# Side-chain replacements in a minibinder against a PD-(D/E)XK nuclease domain protein

The starting design is a 63-residue minibinder with three helices, and it has no well-defined placement on its target, a PD-(D/E)XK nuclease domain-containing protein from Succinivibrionaceae. All structures and effects on binding here are a prediction model's presumably sensible guesses, not measurements.

Target sequence: DDRTAYVPNKEIKTALSSLVKAQPWFNSMPIIERSESLFKAITDLDGNKTAEIITEIHNTPNVSLLTYNREESMVFCLISGLMWRTEREYECFRELQSGKGSADLIYAPKRNMNLPILLIEFKYGLSAKEAMEQIKEKEYFSRYRDGDYPNDVLLIGINYDPKTKDHQCLIEKLDK

Starting design: SKLKEFIEKYKKQIDKMKTKEEIENLFFLAFQELMVFMDFYPEESDEELLKEFIEWVEKKLEQ

A model of the two together, with the target as the first chain:
């Protein structure tokens, strides 16, 4: 067991993703179109459309989604939903220390991209408002407010309602 | 190990598909899910397992 010789996952995953994208049938997939629609809904600050698309993803029958605990299932749905649109232009961070705690999910554009930072908090059985209030209380955006980050910052609160199996989403642009 | 279990499950589903389009669609769902799963539960062998799965699917599409 020689884990010290292990090549970093990110480099190999990028190579594998590039191989798949090079296939002649790649751009015909409805999943790619959904990823673009989800990203557009987010960047348009359309919380209702964002929640609708996430609900569609969460309710789509898939192999293996049942192996995640309920919080991981929500994070997985958003990451998988955004993967194809964001993978070349963004770095995705889970549980990143920022402000007074750890933000659930942060998408930060790669250097020199004119794209917004996405700062996402999830709640289960509560409300999107409570998720948004936590982002503001903990100031998860503090590292992006000033300095060398000219990018817009989008604050995104998402709740899953286990009774209705729907999501709610609030999106706000951070005032700098 | 858990990634290998998911891959074998997807292979069984792909073996039931009748058209190249069906195989391609299922592969993209599987690939997306497996890539995200590797972020949650990374293991040293995962890249080789996924590479082997991609090659297996490419061979299936040639048939």
């Amino acid at each position: 067991d020689d884990r010290t010789a292990y090549v970093p996952n990110k480099e190999i995953k990028t190579a594998l993703s590039s191989l798949v994208k090079a296939q002649p049938w790649f751009n015909s997939m409805p999943i790619i179109e959904r990823s673009e629609s989800l990203f557009k809904a987010i960047t348009d600050l359309d919380g209702n459309k964002t929640a609708e698309i996430i609900t569609e993803i969460h309710n789509t029958p898939n192999v293996s989604l049942l192996t995640y605990n309920r919080e991981e299932s929500m994070v997985f749905c958003l990451i998988s939903g955004l993967m194809w649109r964001t993978e070349r232009e963004y770095e995705c961070f889970r549980e990143l220390q920022s402000g007074k705690g750890s933000a659930d999910l942060i998408y930060a554009p790669k250097r020199n991209m004119n794209l917004p930072i996405l700062l996402i908090e999830f709640k289960y059985g509560l409300s999107a408002k409570e998720a948004m209030e936590q982002i503001k209380e903990k100031e998860y955006f503090s590292r992006y407010r000033d300095g060398d980050y000219p990018n817009d910052v989008l604050l995104i609160g998402i709740n899953y309602d286990p009774k209705t199996k729907d999501h709610q989403c609030l999106i706000e642009k951070l005032d700098k | 190990s858990k990634l290998k279990e998911f891959i074998e499950k997807y292979k069984k589903q792909i073996d039931k598909m009748k058209t190249k389009e069906e195989i391609e669609n299922l592969f993209f769902l599987a690939f997306q899910e497996l890539m995200v799963f590797m972020d949650f539960y990374p293991e040293e062998s995962d890249e080789e397992l996924l590479k082997e799965f991609i090659e297996w699917v490419e061979k299936k599409l040639e048939q």

Each trial alters the incumbent, meaning the best design so far, and is judged against it. Residues belong to the binder unless assigned to the target.

## Trial 1: Phe28→Trp

Phe28 lies in helix 2 and has no reliable partners while the pose is unsettled. With tryptophan there, the design ranks about the same, and the start remains the incumbent. The placement is still uncertain, so a larger ring apparently does nothing to anchor it.

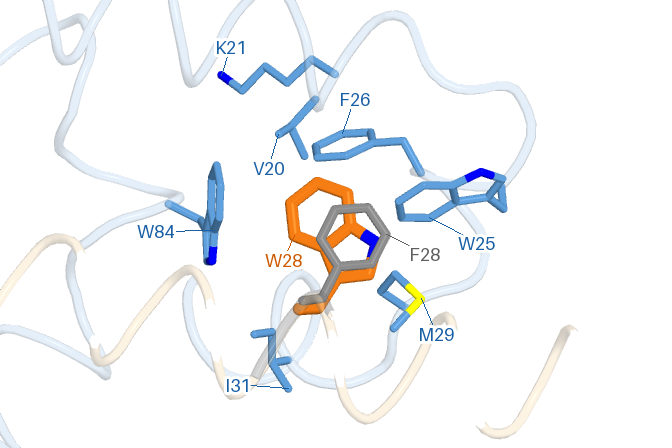
Phe28→Trp, with the old side chain gray, the new one orange, and target residues, including Trp25, Phe26 and Trp84, blue. Here and below, any dashes link polar atoms that lie close in one sampled model; the text goes by what most predictions agree on, which may be fewer bonds.

## Trial 2: Glu24→Gln/Ile54→Val/Glu58→Leu

Glu24 is in helix 2 and the other two are in helix 3, none with assignable contacts. Predicted affinity rises, and all three replacements are carried forward.

The binder now has a defined pose, with Gln24 against target Trp25, Val54 against target Leu16, and Leu58 against target Leu19 and Gln23. Removing two negative charges plausibly suits this largely nonpolar surface, although the credit cannot be divided among the replacements.

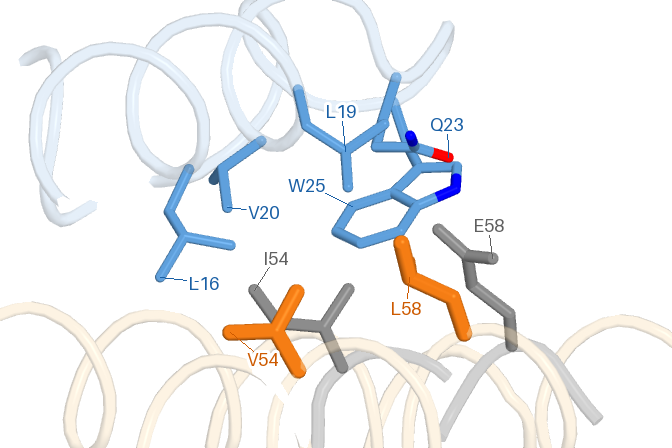
Ile54→Val/Glu58→Leu, shown with target Leu16, Leu19 and Gln23.

## Trial 3: Tyr10→Met/Glu21→Lys

Tyr10, in helix 1, only grazes target Asn62 and Ser64, and Glu21, in helix 2, has no lasting contact with the target. The pair ranks better and joins the incumbent.

Met10 rests on target Asn62, while Lys21 finds no steady partner. Elsewhere, Lys2 picks up target Leu66 and Thr67, and a few other contacts lapse. Flexible methionine may fit this target loop more easily than tyrosine, but the charge reversal could contribute too.

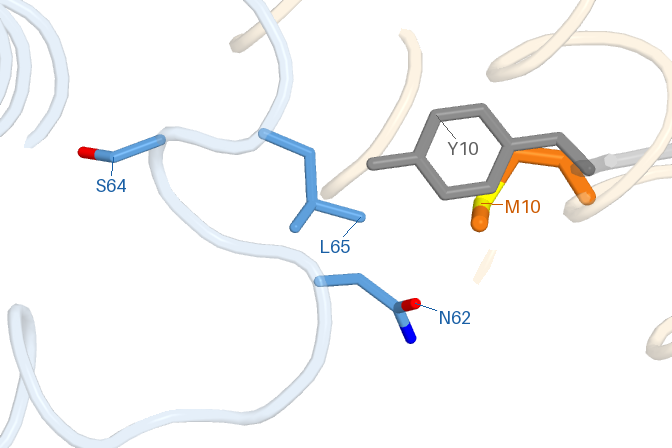
Tyr10→Met beside target Asn62, Ser64 and Leu65.

## Trial 4: Phe28→Leu

Phe28 now sits in a hydrophobic cluster of target Phe26, Met29, Ile31, Ile32 and Trp84. With leucine, the modelled interaction gets much stronger, and this variant becomes the incumbent.

Leu28 keeps most of those partners, exchanging target Trp84 for target Trp25. Farther along, Leu34 reaches target Leu66, the Phe40 backbone hydrogen-bonds to target Arg94, and Tyr41 meets target Glu72. The gain belongs to this single replacement. A smaller aliphatic side chain probably fits the cluster better than a rigid ring, letting the rest of helix 2 settle.

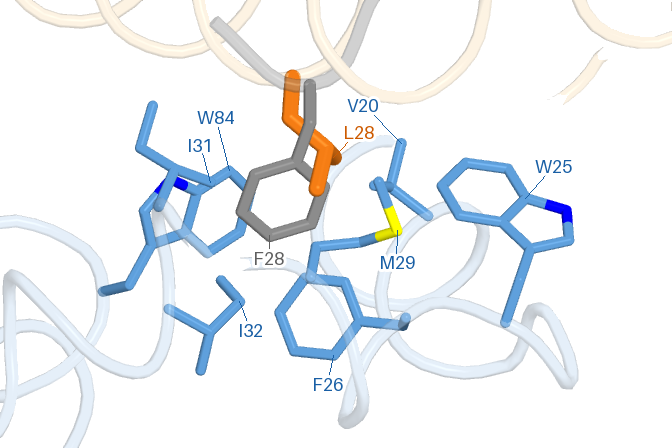
Phe28→Leu among target Trp25, Phe26, Met29, Ile31, Ile32 and Trp84.

## Trial 5: Gln32→Leu/Asp39→Ala

In helix 2, Gln32 lies against target Ile31, Ser80, Met83 and Trp84, hydrogen-bonding to the tryptophan, and Asp39 forms a salt bridge with target Lys13. The change is predicted to be severely damaging and is dropped.

Leu32 retains only target Ser80 and Met83, and Ala39 scarcely reaches the lysine. Two specific polar interactions disappear together, and either or both could account for the loss.

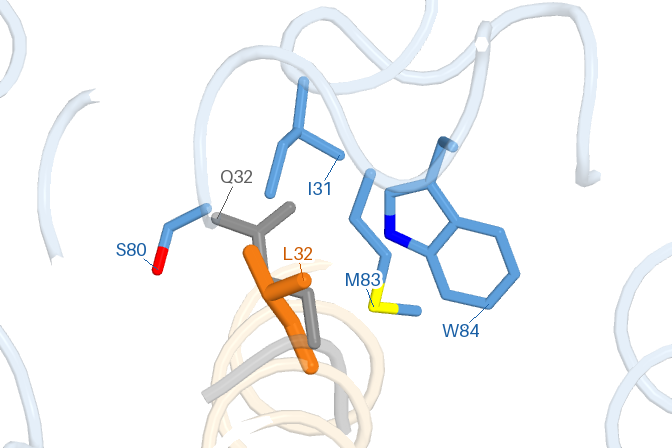
Gln32→Leu with target Ile31, Ser80, Met83 and Trp84.

## Trial 6: Asn25→Glu

Asn25, early in helix 2, touches target Met29. Glutamate is predicted to be tolerated, without displacing the incumbent. Glu25 leans on target Pro30 instead, and Gln24 loses target Met29, which suggests that this edge of the interface can rearrange at little cost.

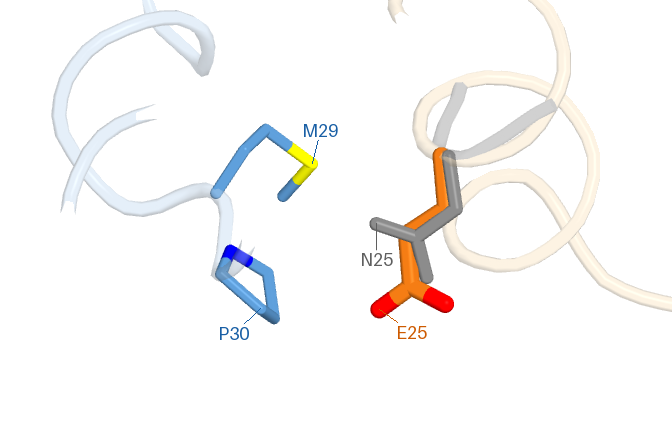
Asn25→Glu next to target Met29 and Pro30.

## Trial 7: Phe37→Tyr

Phe37, late in helix 2, is nestled among target Leu66, Tyr68 and Phe76. Adding a hydroxyl leaves the ranking essentially unchanged, so phenylalanine stays. Tyr37 contacts target Leu65 instead, and Lys2 and Phe6 both let go of target Leu66. The contacts do not explain why these losses cost so little.

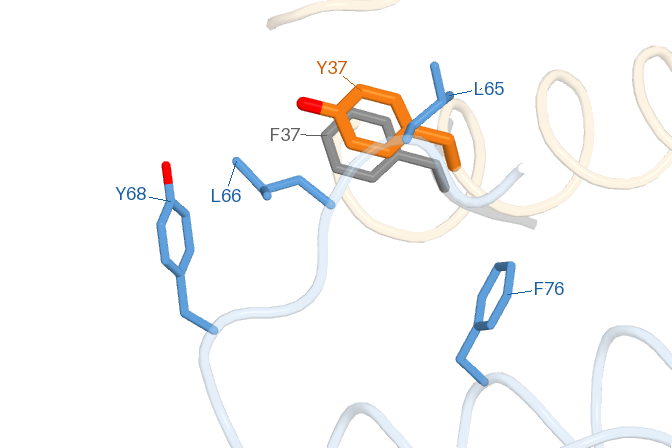
Phe37→Tyr with target Leu65, Leu66, Tyr68 and Phe76.

## Trial 8: Ser45→Leu/Glu47→Trp

Ser45, in the loop before helix 3, brushes target Asn9, while Glu47, in that helix, contacts target Asn9 and Ile12. Predicted affinity falls, and neither replacement is kept.

Leu45 remains marginal, Trp47 holds only target Ile12, and the bond from the Phe40 backbone to target Arg94 goes. The added bulk buys no new packing and may be awkward to accommodate here.

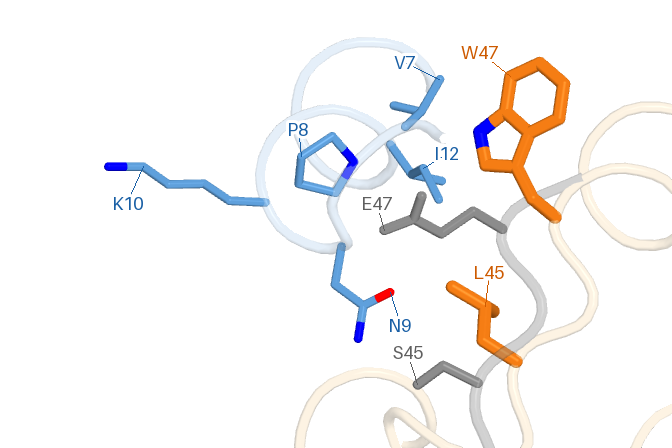
Ser45→Leu/Glu47→Trp near target Pro8, Asn9 and Ile12.

## Trial 9: Lys9→Arg/Val36→Phe/Leu58→Phe

There is one replacement in each helix. Lys9 lies along target Leu65, Val36 against target Phe76, Ile79 and Ser80, and Leu58 against target Leu19 and Gln23. This combination ranks worse and is set aside.

Arg9 hydrogen-bonds to the backbone of target Ser64, Phe36 trades target Ser80 for Tyr68, and Phe58 adds target Val20. Helix 1 also changes partners along the target loop. The larger side chains may disturb an already close fit, though none is tested alone.

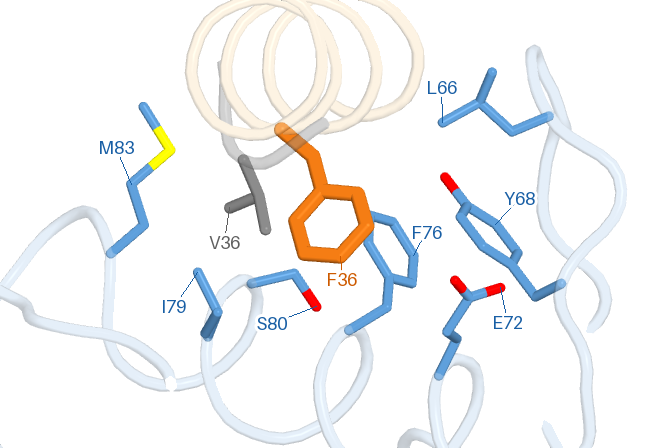
Val36→Phe amid target Tyr68, Phe76, Ile79 and Ser80.

## Trial 10: Gln24→Glu/Phe27→Gln/Val36→Ile

All three sit in helix 2. Gln24 touches target Trp25 and Met29, Phe27 covers target Val20 and Trp25, and Val36 meets target Phe76, Ile79 and Ser80. The set is predicted to diminish binding sharply, and the incumbent stands.

The binder can no longer be placed with confidence, so there are no new contacts to read. Putting a charge and an amide by the nonpolar patch around target Trp25 is a plausible cause, but crowding by Ile36 cannot be excluded.

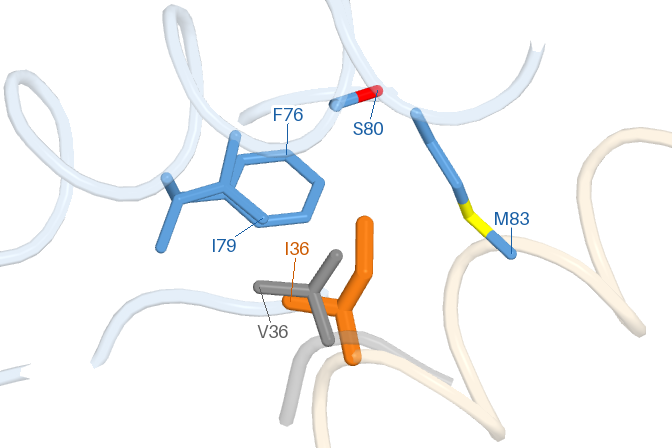
Val36→Ile with target Phe76, Ile79, Ser80 and Met83.

## Trial 11: Lys2→Ile/Leu58→Ser

Near opposite ends of the chain, Lys2 rests on target Leu66 and Tyr68, and Leu58 on target Leu19 and Gln23. The modelled interaction gets far weaker, and both replacements are discarded.

Ile2 only skims target Leu65, Ser58 has no stable partner, and Phe6, Lys9 and Met10 each lose a contact with the target loop. Shortening these side chains probably loosens helix 1, helix 3 or both.

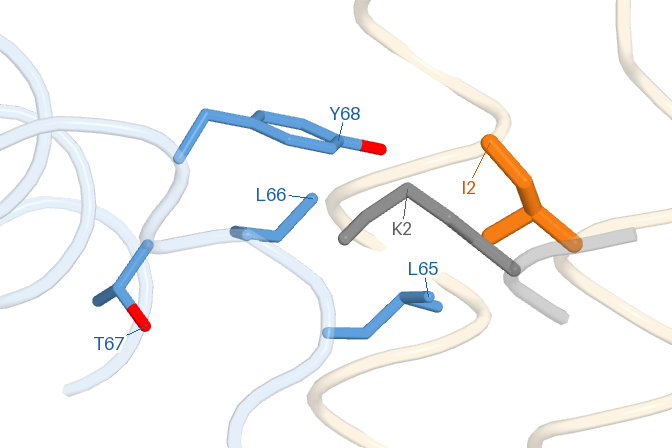
Lys2→Ile beside target Leu65, Leu66, Thr67 and Tyr68.

## Trial 12: Leu3→Phe/Asn25→Tyr/Lys51→Leu

Leu3, in helix 1, just reaches target Leu66, Asn25 touches target Met29, and Lys51, in helix 3, lies on target Leu16. Predicted affinity holds about level, and the incumbent is unchanged.

Phe3 stays peripheral, Tyr25 adds target Ile31, and Leu51 keeps the lysine's partner. Glu33 and Phe40 lose hydrogen bonds to target Ser80 and Arg94, respectively, so gains in packing may simply offset polar losses.

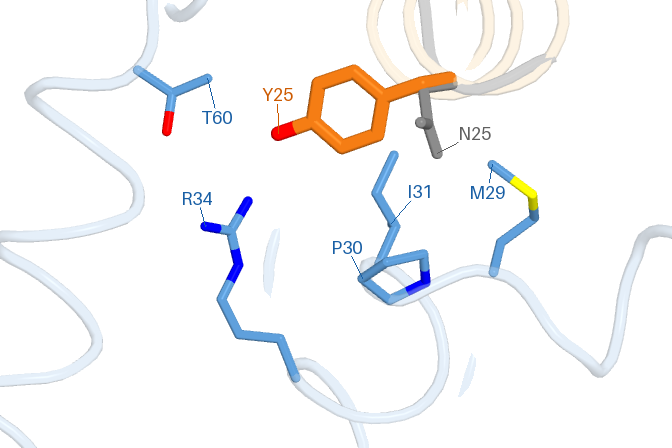
Asn25→Tyr with target Met29, Pro30 and Ile31.

## Trial 13: Lys2→Trp/Phe31→His/Glu47→Gln

Lys2 contacts target Leu66 and Tyr68, and Glu47 target Asn9 and Ile12. Phe31, midway along helix 2, fits among target Leu16, Ser17, Val20 and Trp84. The variant ranks far worse and goes no further.

His31 stays in the same site and hydrogen-bonds to target Ser17, and Gln47 bonds to target Asn9. Trp2 moves to target Leu65, while helix 1 sheds contacts also lost in trial 11. The new bonds evidently do not compensate, and the likely costs are a polar ring in greasy surroundings and the disturbance of helix 1.

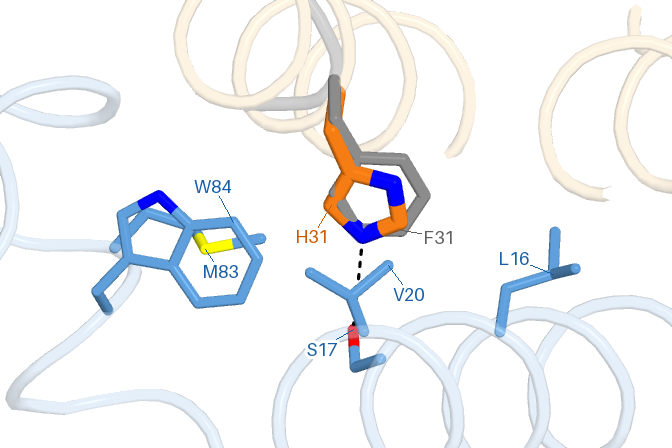
Phe31→His among target Leu16, Ser17, Val20 and Trp84.

## Trial 14: Glu33→Asn/Glu44→Leu

Glu33, in helix 2, hydrogen-bonds to target Ser80 and the backbone of target Ser64, and Glu44, in the following loop, bonds to target Tyr68. Replacing both is predicted to be damaging, so the glutamates remain.

Asn33 keeps the bond to target Ser80 and touches target Phe76, but loses the backbone bond. Leu44 merely rests against the tyrosine. Asparagine may be too short to bridge the target's helix and loop, though Leu44 could share the blame.

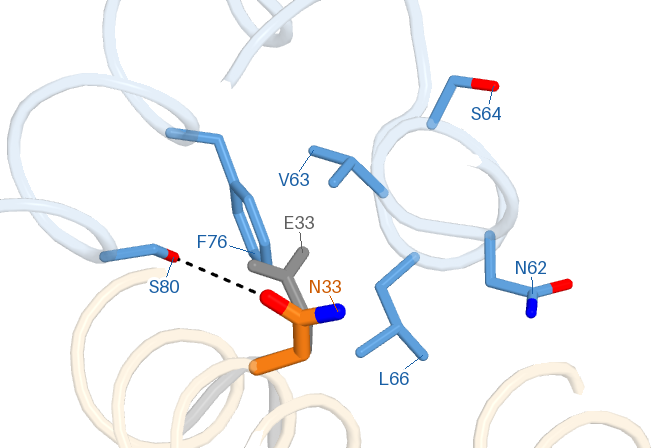
Glu33→Asn with target Ser64, Phe76 and Ser80.

## Trial 15: Glu44→Lys/Glu47→Leu

Glu44 again starts out bonded to target Tyr68, with Glu47 against target Asn9 and Ile12. The result ranks alongside the incumbent, which is retained.

Lys44 gives up the bond and hardly touches target Asn9, while Leu47 keeps the old partners and adds target Lys13. Either the bond to the tyrosine matters little, or the leucine's packing makes up for it.

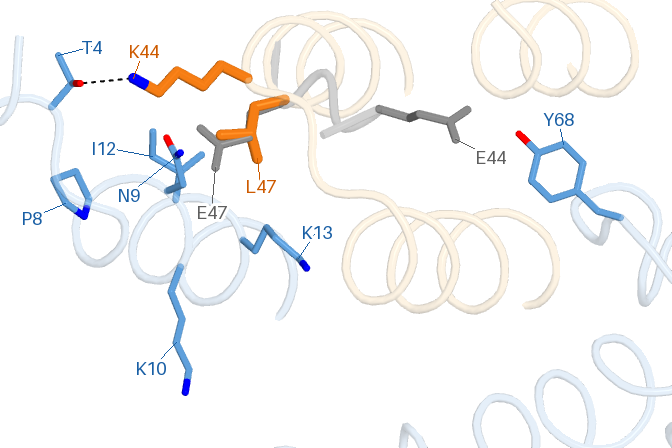
Glu44→Lys/Glu47→Leu near target Asn9, Ile12, Lys13 and Tyr68.

## Trial 16: Gln13→Glu

Gln13, in helix 1, hydrogen-bonds to target Asn62. Swapping the amide for an acid is predicted to be neutral and is not adopted. Glu13 has no persistent target contact, and the bond from Gln32 to target Trp84 also lapses, so neither hydrogen bond looks essential.

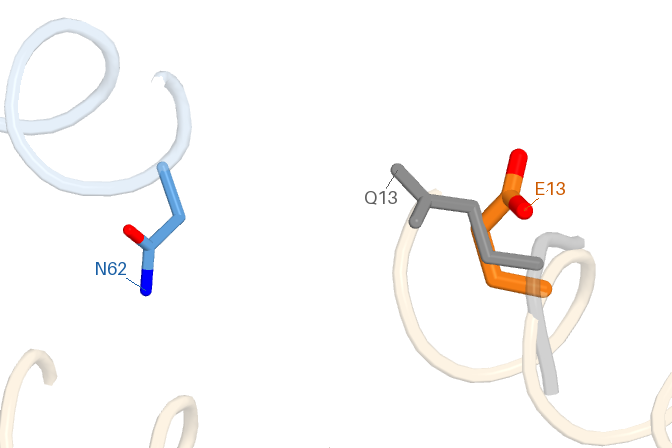
Gln13→Glu beside target Asn62.

## Trial 17: Glu47→Met/Leu50→Ile

In helix 3, Glu47 contacts target Asn9 and Ile12, and Leu50 contacts target Leu16. The modelled interaction is about as strong as before, and the incumbent stays.

Met47 keeps both partners, whereas Ile50 nearly loses its own. Together with trial 15, this suggests that position 47 needs no negative charge.

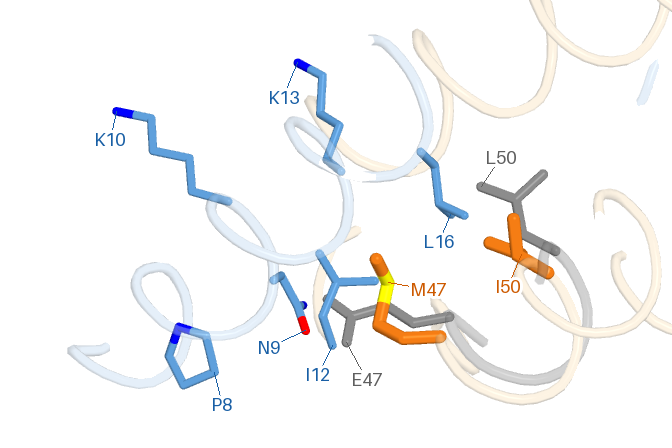
Glu47→Met/Leu50→Ile with target Asn9, Ile12 and Leu16.

## Trial 18: Leu28→Phe/Glu33→Arg/Leu50→Tyr

Leu28 occupies the cluster around target Phe26 and Ile31, Glu33 links target Ser64 and Ser80, and Leu50 lies on target Leu16. Predicted affinity falls steeply, and nothing is carried forward.

Phe28 regains target Trp84 but loses target Trp25 and Ile32, and Tyr50 shifts to target Ile12. Arg33 abandons both serines for a salt bridge with target Glu72, a bond to the backbone of target Leu66 and contact with target Phe76. Given trial 4, restoring phenylalanine probably explains much of the drop, although the other replacements may add to it.

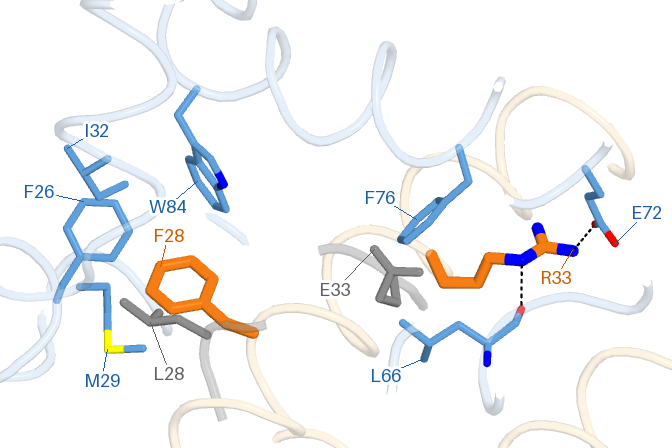
Leu28→Phe/Glu33→Arg with target Phe26, Met29, Leu66, Glu72, Phe76 and Trp84.

## Trial 19: Leu50→Ala/Leu61→Lys

These helix 3 leucines touch target Leu16 and Trp25, respectively. The design ranks worse, so both are retained.

Ala50 is almost out of reach of its partner, while Lys61 still lies on the tryptophan. Since a similarly weakened contact at position 50 is tolerated in trial 17, the cost may come from alanine's lost bulk or from the new charge beside a nonpolar patch.

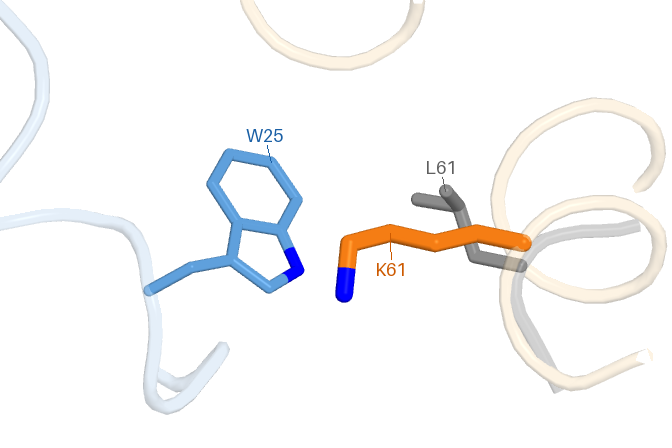
Leu61→Lys next to target Trp25.

## The best design and what the target wants

The best design is the one from trial 4, carrying Tyr10→Met/Glu21→Lys/Glu24→Gln/Phe28→Leu/Ile54→Val/Glu58→Leu. It ranks far better than the start, and its interface is confidently predicted.

Final design: SKLKEFIEKMKKQIDKMKTKKEIQNLFLLAFQELMVFMDFYPEESDEELLKEFVEWVLKKLEQ

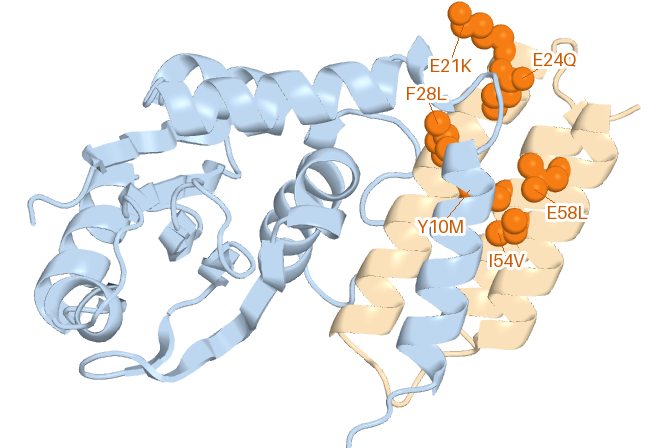
The whole final complex, with the target pale blue, the binder pale orange, and side chains that differ from the start as orange spheres.

The predictions favor an interface built on helix 2, with Phe27, Leu28 and Phe31 covering the hydrophobic surface around target Val20, Trp25, Ile31 and Trp84. Leucine over phenylalanine at position 28 is the clearest preference, while most others are inferred from combined replacements. Farther along, the favored pattern is a compact Val36 and aromatic residues at positions 37 and 40, facing the region of target Phe76. Polar side chains complete it: Gln32 by target Trp84, Glu33 bridging target Ser64 and Ser80, and Asp39 paired with target Lys13.

On the flanks, the predictions favor long, flexible Lys2 and Met10 along the target loop from Asn62 to Tyr68, a neutral residue at position 24, and aliphatic side chains at positions 50, 54, 58 and 61 facing target Leu16, Leu19 and Trp25. Positions 13, 25 and 47 allow some variety. The changes to avoid are polar replacements on the hydrophobic face, nonpolar ones at positions 32 and 39 together, and large rings at position 28 or, less certainly, at 36 and 47.